# Shaping a nanobody against muconolactone Delta-isomerase

The target is muconolactone Delta-isomerase from Actinomycetes, an enzyme of aromatic compound breakdown.

Target sequence: MRFHVRMDVHLPPDLDPQTRDDLITTEKAYSQDLQRAGKWPHIWRIVGEYANFSVLDVESNDELHQILSALPLFPYMKIHVTPLATHPSDVNASP

The site combines a helical face, running from target Gln18 to Asp33, with helical Ser69 and Ala70 and loop residues including Leu15, Leu71, Pro72, Pro75 and Tyr76. The binder is a nanobody with three binding loops, CDR1 to CDR3.

Starting sequence: QVQLQESGGGLVQPGGSLRLSCAASGLSGRVLRESWYRQAPGKERELVATTTLLGIYTQYADSVKGRFTISRDNAKNTVSLQMNSLKPEDTAVYYCNLLTIDGKRAEHYWGQGTQVTVSS

Computed backbone of the complex, before any changes:
Amino acid sequence: MRFHVRMDVHLPPDLDPQTRDDLITTEKAYSQDLQRAGKWPHIWRIVGEYANFSVLDVESNDELHQILSALPLFPYMKIHVTPLATHPSDVNASP
Amino acid sequence: QVQLQESGGGLVQPGGSLRLSCAASGLSGRVLRESWYRQAPGKERELVATTTLLGIYTQYADSVKGRFTISRDNAKNTVSLQMNSLKPEDTAVYYCNLLTIDGKRAEHYWGQGTQVTVSS
């Protein structure tokens, strides 16, 4: 099942710089493992914002929620989820 | 109240091995990252090893790669550092560190340290 996910990140302004860097490094490692596992096939920087557009490919709504809520930065995120289906105009779609 | 207790330090000959352990109690929220640091006399504290999510992300200082292994036992809520092929330059106080998050509050917690001395 595929989901478009927008994640907007709002870090506390007074977060200790070392703690901030450690959180960001930990978040990156978590995301990269899921990307390598095929569960997070696309992630893009939204230009000019500390935010991303992503596509996640998972087995259920529960799996998606578990992945998102386990993100190190989850407490600082506003997340919008849009479920996706196969579009019949996709050149890779089966007839 | 969070408490970290290191154990397993001591005196060992060059080429020997030690296993350090860090037990955590009183944690709230989630542990995001577990690390071992060390500080030798007259030197700055340095990162030795770090791990996340049952070892999914693991990093080592160049000086210890291939000799040290960080691991976590989720059943015991402990993190360990296996130190092999120890050298005199590994002599330091070793500190356990946890990065946690509870709600929006991210915190580092430190143990009191355990002495490791490598000497013939």

Numbering is sequential along each chain and follows no antibody scheme. All structures and outcomes here are computed, so each verdict reflects a predicted interface score and not a measurement. Each variant is compared with the parent sequence, the best design up to that point.

## Variant 1: L54G+K104R

Binder Leu54 in CDR2 has no stable contact, while Lys104 in CDR3 rests on target Tyr76 and hydrogen-bonds to it through its own backbone. What do glycine and arginine do here?

Prediction: The variant is superior by the score and becomes the parent sequence. Arg104 keeps both contacts and adds a hydrogen bond to the target's Pro75 backbone. Binder Leu53 gains target Thr26, while binder Arg30 loses its bond to target Leu71. Arginine's extra hydrogen-bond donors may help, but so may glycine's flexibility.

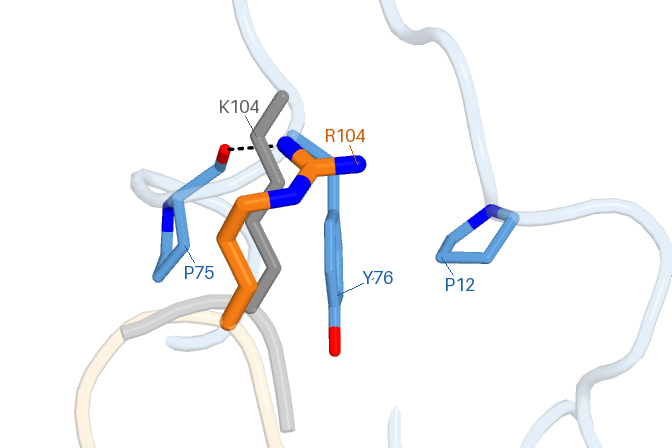
K104R beside target Pro75 and Tyr76, with the old side chain gray, the new one orange and target residues blue. The close-ups each come from a single predicted structure, whose polar contacts are dashed; a bond that most other predictions lack is treated as absent in the text.

## Variant 2: T52I+L53S

Binder Thr52 lies against target Thr26, and binder Leu53 against target Thr26 and Tyr30. How does exchanging their polar and nonpolar characters fare?

Prediction: It is inferior by the score. Ile52 still meets target Thr26, but Ser53 only grazes target Tyr30. Packing lost without compensation is a plausible cause.

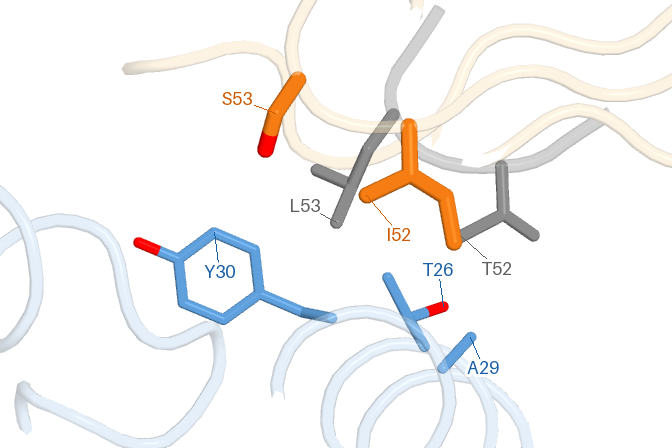
T52I+L53S near target Thr26, Ala29 and Tyr30.

## Variant 3: L99E+I101S

In CDR3, Leu99 touches target Asp22, and Ile101 covers target Pro75 and Tyr76. What happens when both become polar?

Prediction: The result is far inferior by the score, with no reliable binding orientation. Glutamate may repel target Asp22, and serine probably gives up nonpolar contact with the two rings.

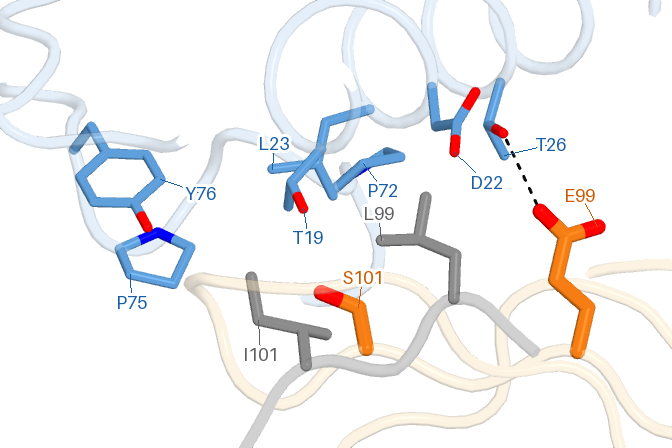
L99E+I101S with target Asp22, Leu23, Pro75 and Tyr76.

## Variant 4: R104V+A106W

Binder Arg104 hydrogen-bonds to target Pro75 and Tyr76, and binder Ala106 sits against target Leu23. How do valine and tryptophan compare?

Prediction: They are far inferior by the score, and the nanobody cannot be placed with confidence. Valine has no side-chain hydrogen-bond donor, and tryptophan may crowd the helix.

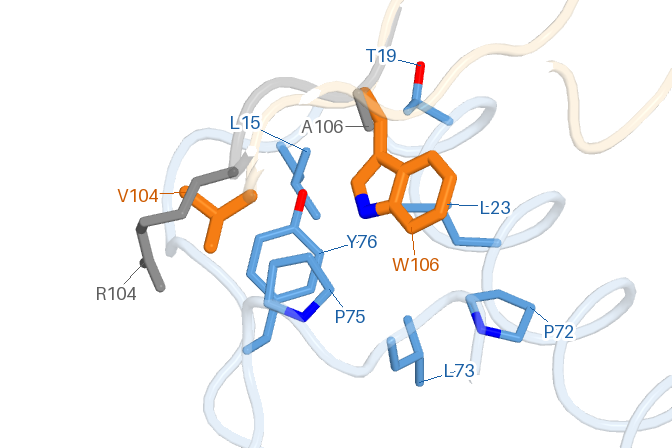
R104V+A106W laid onto the parent's pose, near target Leu23, Pro75 and Tyr76.

## Variant 5: L99V+I101F

Binder Leu99 meets target Asp22, and binder Ile101 meets target Pro75 and Tyr76. What if both stay nonpolar while one shrinks and the other grows?

Prediction: By the score, this is far inferior. Val99 stays on target Asp22, but the pose shifts and Phe101 lands on target Thr19 and Leu23. CDR1 gains helix contacts, while binder Arg104 loses its hydrogen bonds to the target loop. Shape appears to matter as well as hydrophobicity.

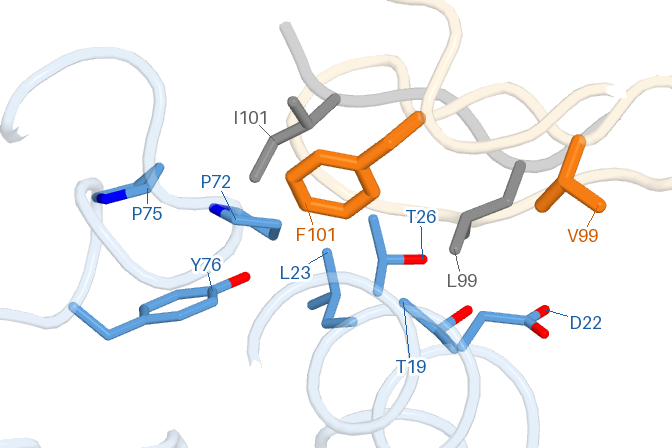
L99V+I101F among target Thr19, Asp22, Leu23, Pro75 and Tyr76.

## Variant 6: L32V+Y57W

Binder Leu32 in CDR1 contacts target Pro72, and Tyr57 in CDR2 contacts target Ala29. What follows from a shorter chain and a larger ring?

Prediction: The pair proves inferior by the score. Both contacts persist, and Trp57 also reaches target Asp33. Binder Leu53 moves from target Thr26 to Ala70, and binder Ala106 leaves target Leu23, so poorer seating on the helix may outweigh the gains.

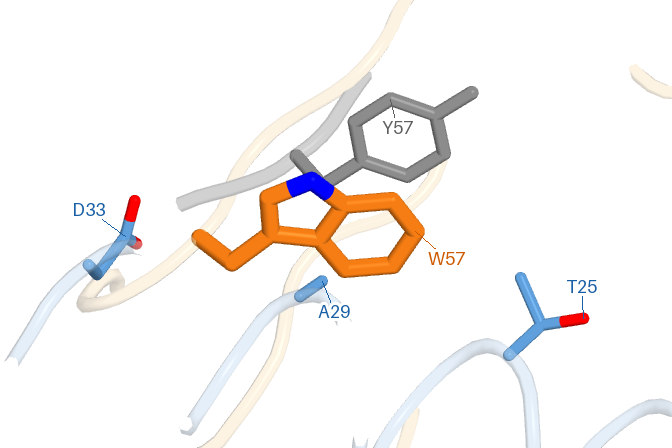
Y57W beside target Thr25, Ala29 and Asp33.

## Variant 7: I56M+L99F+R104L+R105W

Binder Ile56 and Leu99 touch target Asp33 and Asp22, respectively. Binder Arg104 bonds to target Pro75 and Tyr76, and binder Arg105 skims that tyrosine. How do four nonpolar replacements fare?

Prediction: Together they are far inferior by the score. Phe99 spreads across target Thr19, Asp22 and Leu23, but Met56 and Trp105 make little contact, and binder His108 leaves target Thr19. Leu104 keeps the backbone bond to target Tyr76 but cannot bond to Pro75. That loss may matter, though no mutation is isolated.

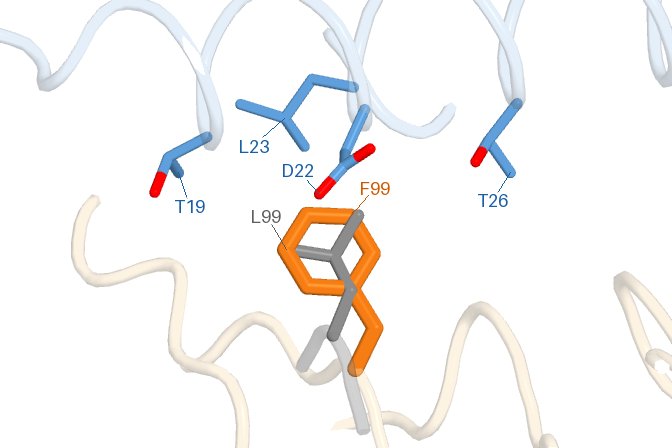
L99F with target Thr19, Asp22, Leu23 and Thr26.

## Variant 8: L53R+H108K

Binder Leu53 rests on target Thr26 and Tyr30, while binder His108 touches target Thr19 and hydrogen-bonds to Asp22. What do two positive charges bring?

Prediction: This variant is superior by the score, and both mutations are carried forward. Lys108 retains target Thr19 and forms a salt bridge with Asp22. Arg53 has no lasting contact, and binder Thr52 loosens from target Thr26. Lysine, more reliably charged than histidine, plausibly makes up for the lost packing.

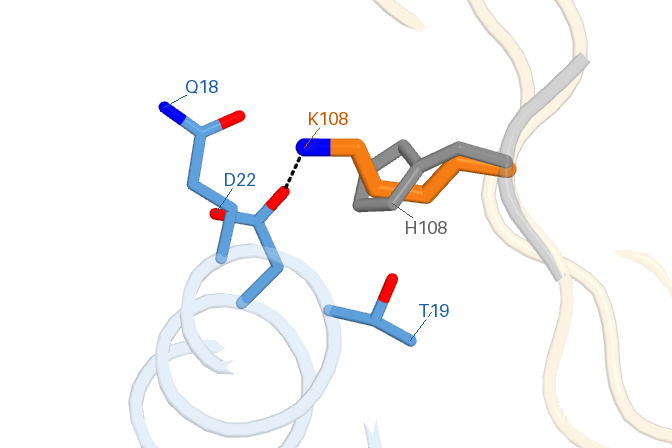
H108K near target Gln18, Thr19 and Asp22.

## Variant 9: T52Q+I101F

Binder Thr52 now only brushes target Thr26, while binder Ile101 still covers target Pro75 and Tyr76. What comes of enlarging both?

Prediction: The outcome is far inferior by the score, and no dependable pose emerges. I101F is shared with variant 5, which casts suspicion on the rigid ring, although it has a companion mutation each time.

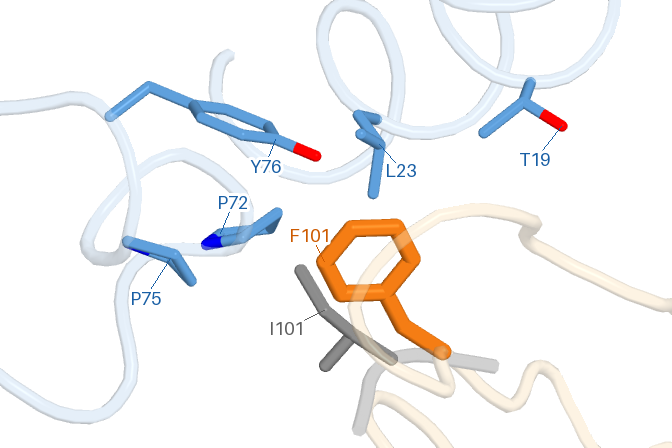
I101F with target Pro72, Pro75 and Tyr76.

## Variant 10: R30Y+L32F+R105Y+A106L

Binder Arg30 bonds to the backbone of target Ala70. Binder Leu32 and Ala106 touch target Pro72 and Leu23, respectively, and binder Arg105 grazes target Tyr76. How do three aromatics and a leucine compare?

Prediction: They are far inferior by the score, leaving the binding geometry uncertain. Crowding or loss of the Arg30 bond could be responsible, but there are no trustworthy contacts to decide.

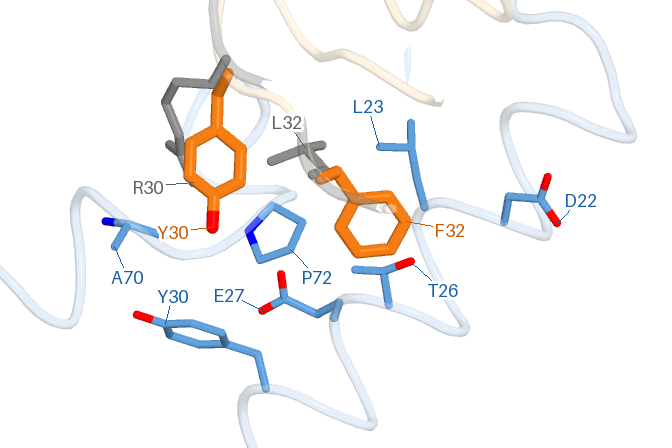
R30Y+L32F laid onto the parent's pose, near target Thr26, Tyr30, Ala70 and Pro72.

## Variant 11: T52I+L99F

Binder Thr52 scarcely reaches target Thr26, and binder Leu99 lies on target Asp22 and Leu23. What does more nonpolar surface do?

Prediction: The variant is about level by the score, so the parent sequence stays. Ile52 meets target Ala29 and Tyr30, and Phe99 keeps leucine's partners. Binder Arg30 regains its bond to target Leu71, binder Arg33 touches target Asp22, and binder Ile56 trades packing for a backbone bond to target Asp33. Binder Lys108 leaves target Thr19. The contacts do not explain why these changes cancel.

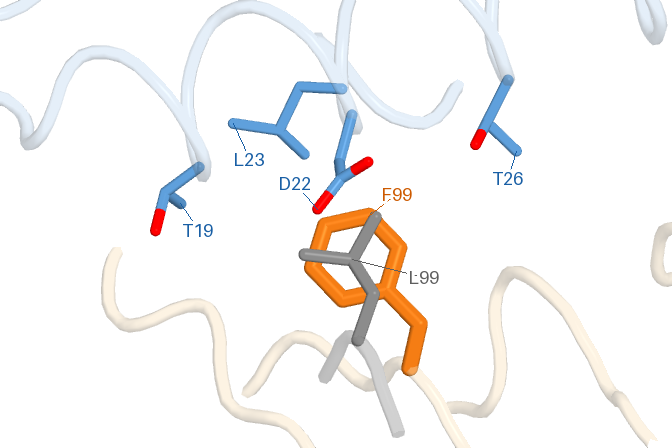
L99F beside target Thr19, Asp22, Leu23 and Thr26.

## Variant 12: I101W+R104I

Binder Ile101 and Arg104 both engage target Pro75 and Tyr76. What happens with tryptophan and isoleucine in their places?

Prediction: The design is far inferior by the score and lacks a credible pose. It combines two features of earlier setbacks, a bulky ring at binder position 101 and no side-chain donor at 104, and either could be the cause.

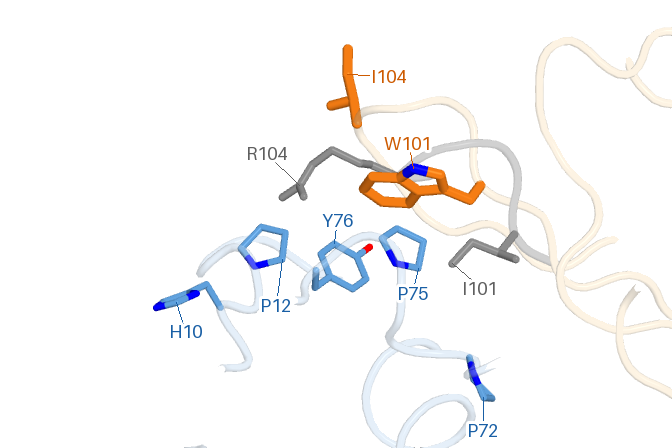
I101W+R104I near target Pro12, Pro75 and Tyr76.

## Variant 13: R33K+T52I+L99F+A106P

Binder Arg33 and Thr52 only skim the target helix around Thr26. Binder Leu99 touches target Asp22 and Leu23, and binder Ala106 shares that leucine. How does this combination fare?

Prediction: It is superior by the score, and all four mutations enter the parent sequence. Lys33 forms a salt bridge with target Asp22, and Pro106 nestles against target Leu15, Thr19 and Leu23. Ile52 meets target Ala29 and Tyr30, while Phe99 spans target Thr19, Asp22 and Leu23. The backbones of binder Ile56 and Tyr57 bond to target Asp33, and binder Arg30 again bonds to target Leu71.

Since T52I+L99F alone makes little difference, R33K, A106P or both appear to tip the balance. Lysine may place its charge better, and proline may stiffen CDR3 while adding compact nonpolar surface.

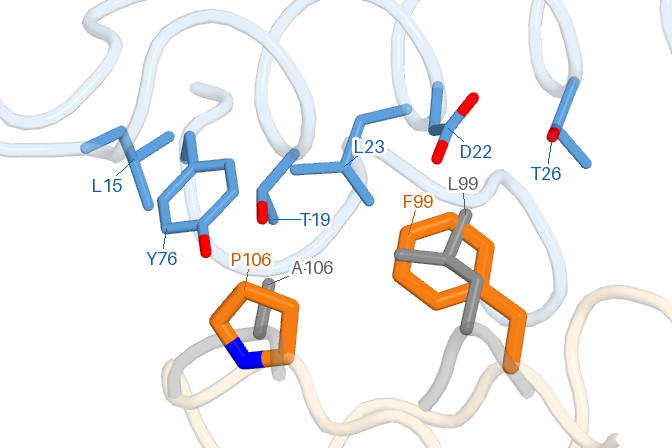
L99F+A106P with target Leu15, Thr19, Asp22 and Leu23.

## Variant 14: I52T+R53I+G103I+P106R

Binder Ile52 contacts target Ala29 and Tyr30, and binder Pro106 contacts target Leu15, Thr19 and Leu23. Binder Arg53 and Gly103 lightly touch target Tyr30 and Pro75, respectively. What results from replacing all four?

Prediction: This set is far inferior by the score, with no reliable placement. Arginine probably suits proline's largely nonpolar patch poorly, and replacing glycine may strain CDR3, but the effects cannot be separated.

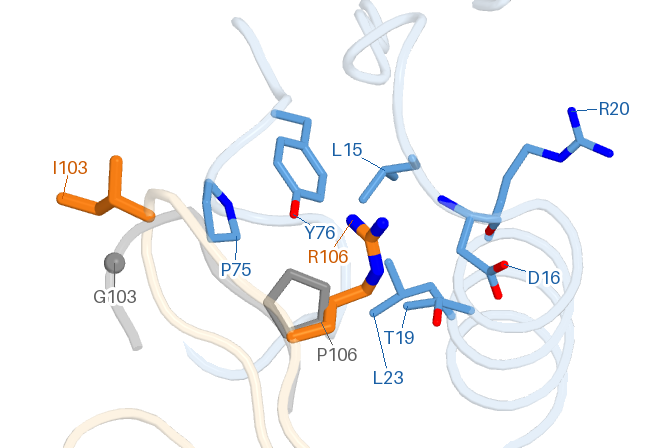
G103I+P106R laid onto the parent's pose, near target Leu15, Thr19, Leu23 and Pro75.

## Variant 15: L32F+P106V

Binder Leu32 rests on target Pro72, and binder Pro106 on target Leu15, Thr19 and Leu23. How do two other nonpolar residues compare?

Prediction: By the score, they are far inferior. The nanobody shifts, Phe32 moves to target Leu23, and Val106 only brushes target Thr19 and Tyr76. Binder Arg30 loses its bonds to target Ser69 and Ala70, and binder Arg53 takes over the alanine contact. The larger ring may displace CDR1, while valine may shape CDR3 less well.

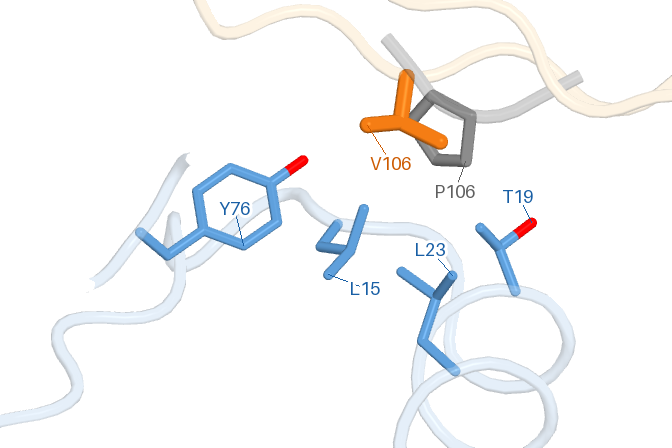
P106V beside target Leu15, Thr19, Leu23 and Tyr76.

## Variant 16: L32F+G54W

Binder Leu32 touches target Pro72, while binder Gly54 hardly reaches target Tyr30. What do aromatics at both positions produce?

Prediction: The variant is far inferior by the score. In an altered pose, Phe32 contacts target Leu71, Pro72 and Pro75, binder Arg104 bonds to the target's His10 backbone, and Trp54 finds no stable partner. Binder Arg30 again loses target Ser69 and Ala70. The repetition suggests that Phe32 disturbs this anchor even when it finds packing of its own.

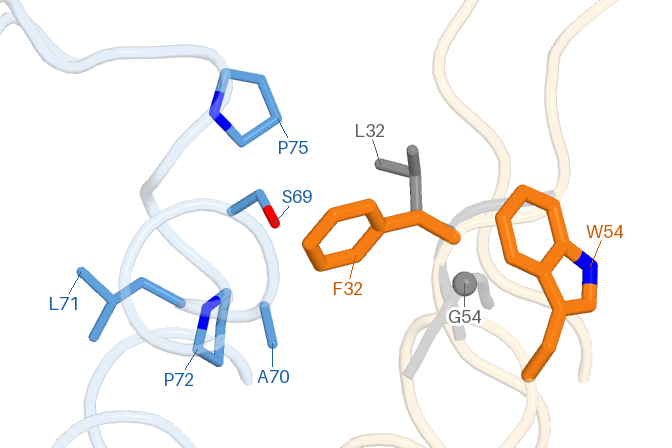
L32F+G54W near target Ser69, Ala70, Leu71 and Pro72, with the parent laid onto the variant's pose.

## Variant 17: R30V+R105N

Binder Arg30 hydrogen-bonds to the backbones of target Ser69, Ala70 and Leu71, whereas binder Arg105 just grazes target Tyr76. What happens with smaller, neutral residues?

Prediction: They prove far inferior by the score. Neither holds a contact, and binder Ile56 loses its bond to target Asp33, although binder Arg53 gains target Ala70. R30V is the likelier cause, because valine's side chain cannot donate hydrogen bonds to backbone carbonyls.

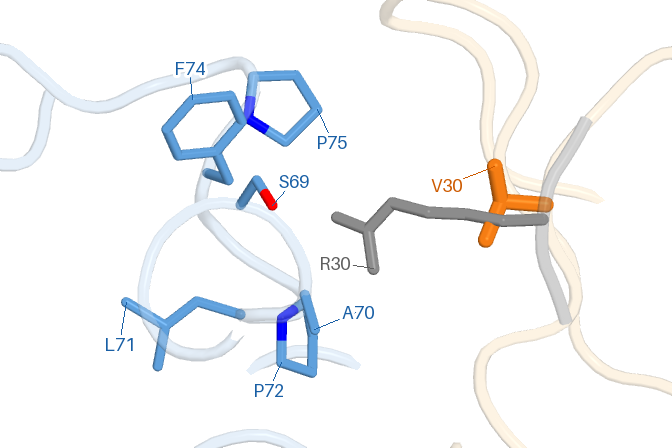
R30V with target Ser69, Ala70 and Leu71.

## The resulting design

Variant 13 is the best overall, far superior to the start by the score and with a confidently predicted interface. It carries R33K+T52I+L53R+L54G+L99F+K104R+A106P+H108K.

Final sequence: QVQLQESGGGLVQPGGSLRLSCAASGLSGRVLKESWYRQAPGKERELVATTIRGGIYTQYADSVKGRFTISRDNAKNTVSLQMNSLKPEDTAVYYCNLFTIDGRRPEKYWGQGTQVTVSS

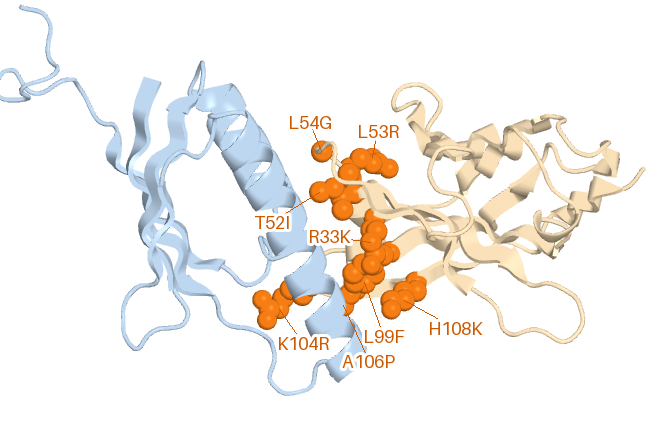
The whole final complex, with the target pale blue, the binder pale orange and side chains that differ from the start as orange spheres.

## What this target wants

The predictions favor arginine at binder positions 30 and 104, where long hydrogen-bond donors reach the target backbone at Ser69 to Leu71 and at Pro75. They also favor lysines at binder positions 33 and 108, both paired with target Asp22.

The preferred nonpolar contacts are compact: binder Leu32 on target Pro72, binder Ile101 on target Pro75 and Tyr76, and binder Pro106 on target Leu15, Thr19 and Leu23. Binder Ile52 and Phe99 fit along the helix, though they bring no clear gain as a pair. Binder positions 56 and 57 hold target Asp33 through their backbones.

Because mutations always come in groups, cautions about single positions remain inferences. On the binder, the predictions argue against replacing Arg30 or Arg104 with uncharged residues, placing aromatics at 32 or 101, putting an acid at 99 together with serine at 101, and adding a large side chain at 106. Extra packing is generally disfavored when it costs the hydrogen bonds to the target's backbone.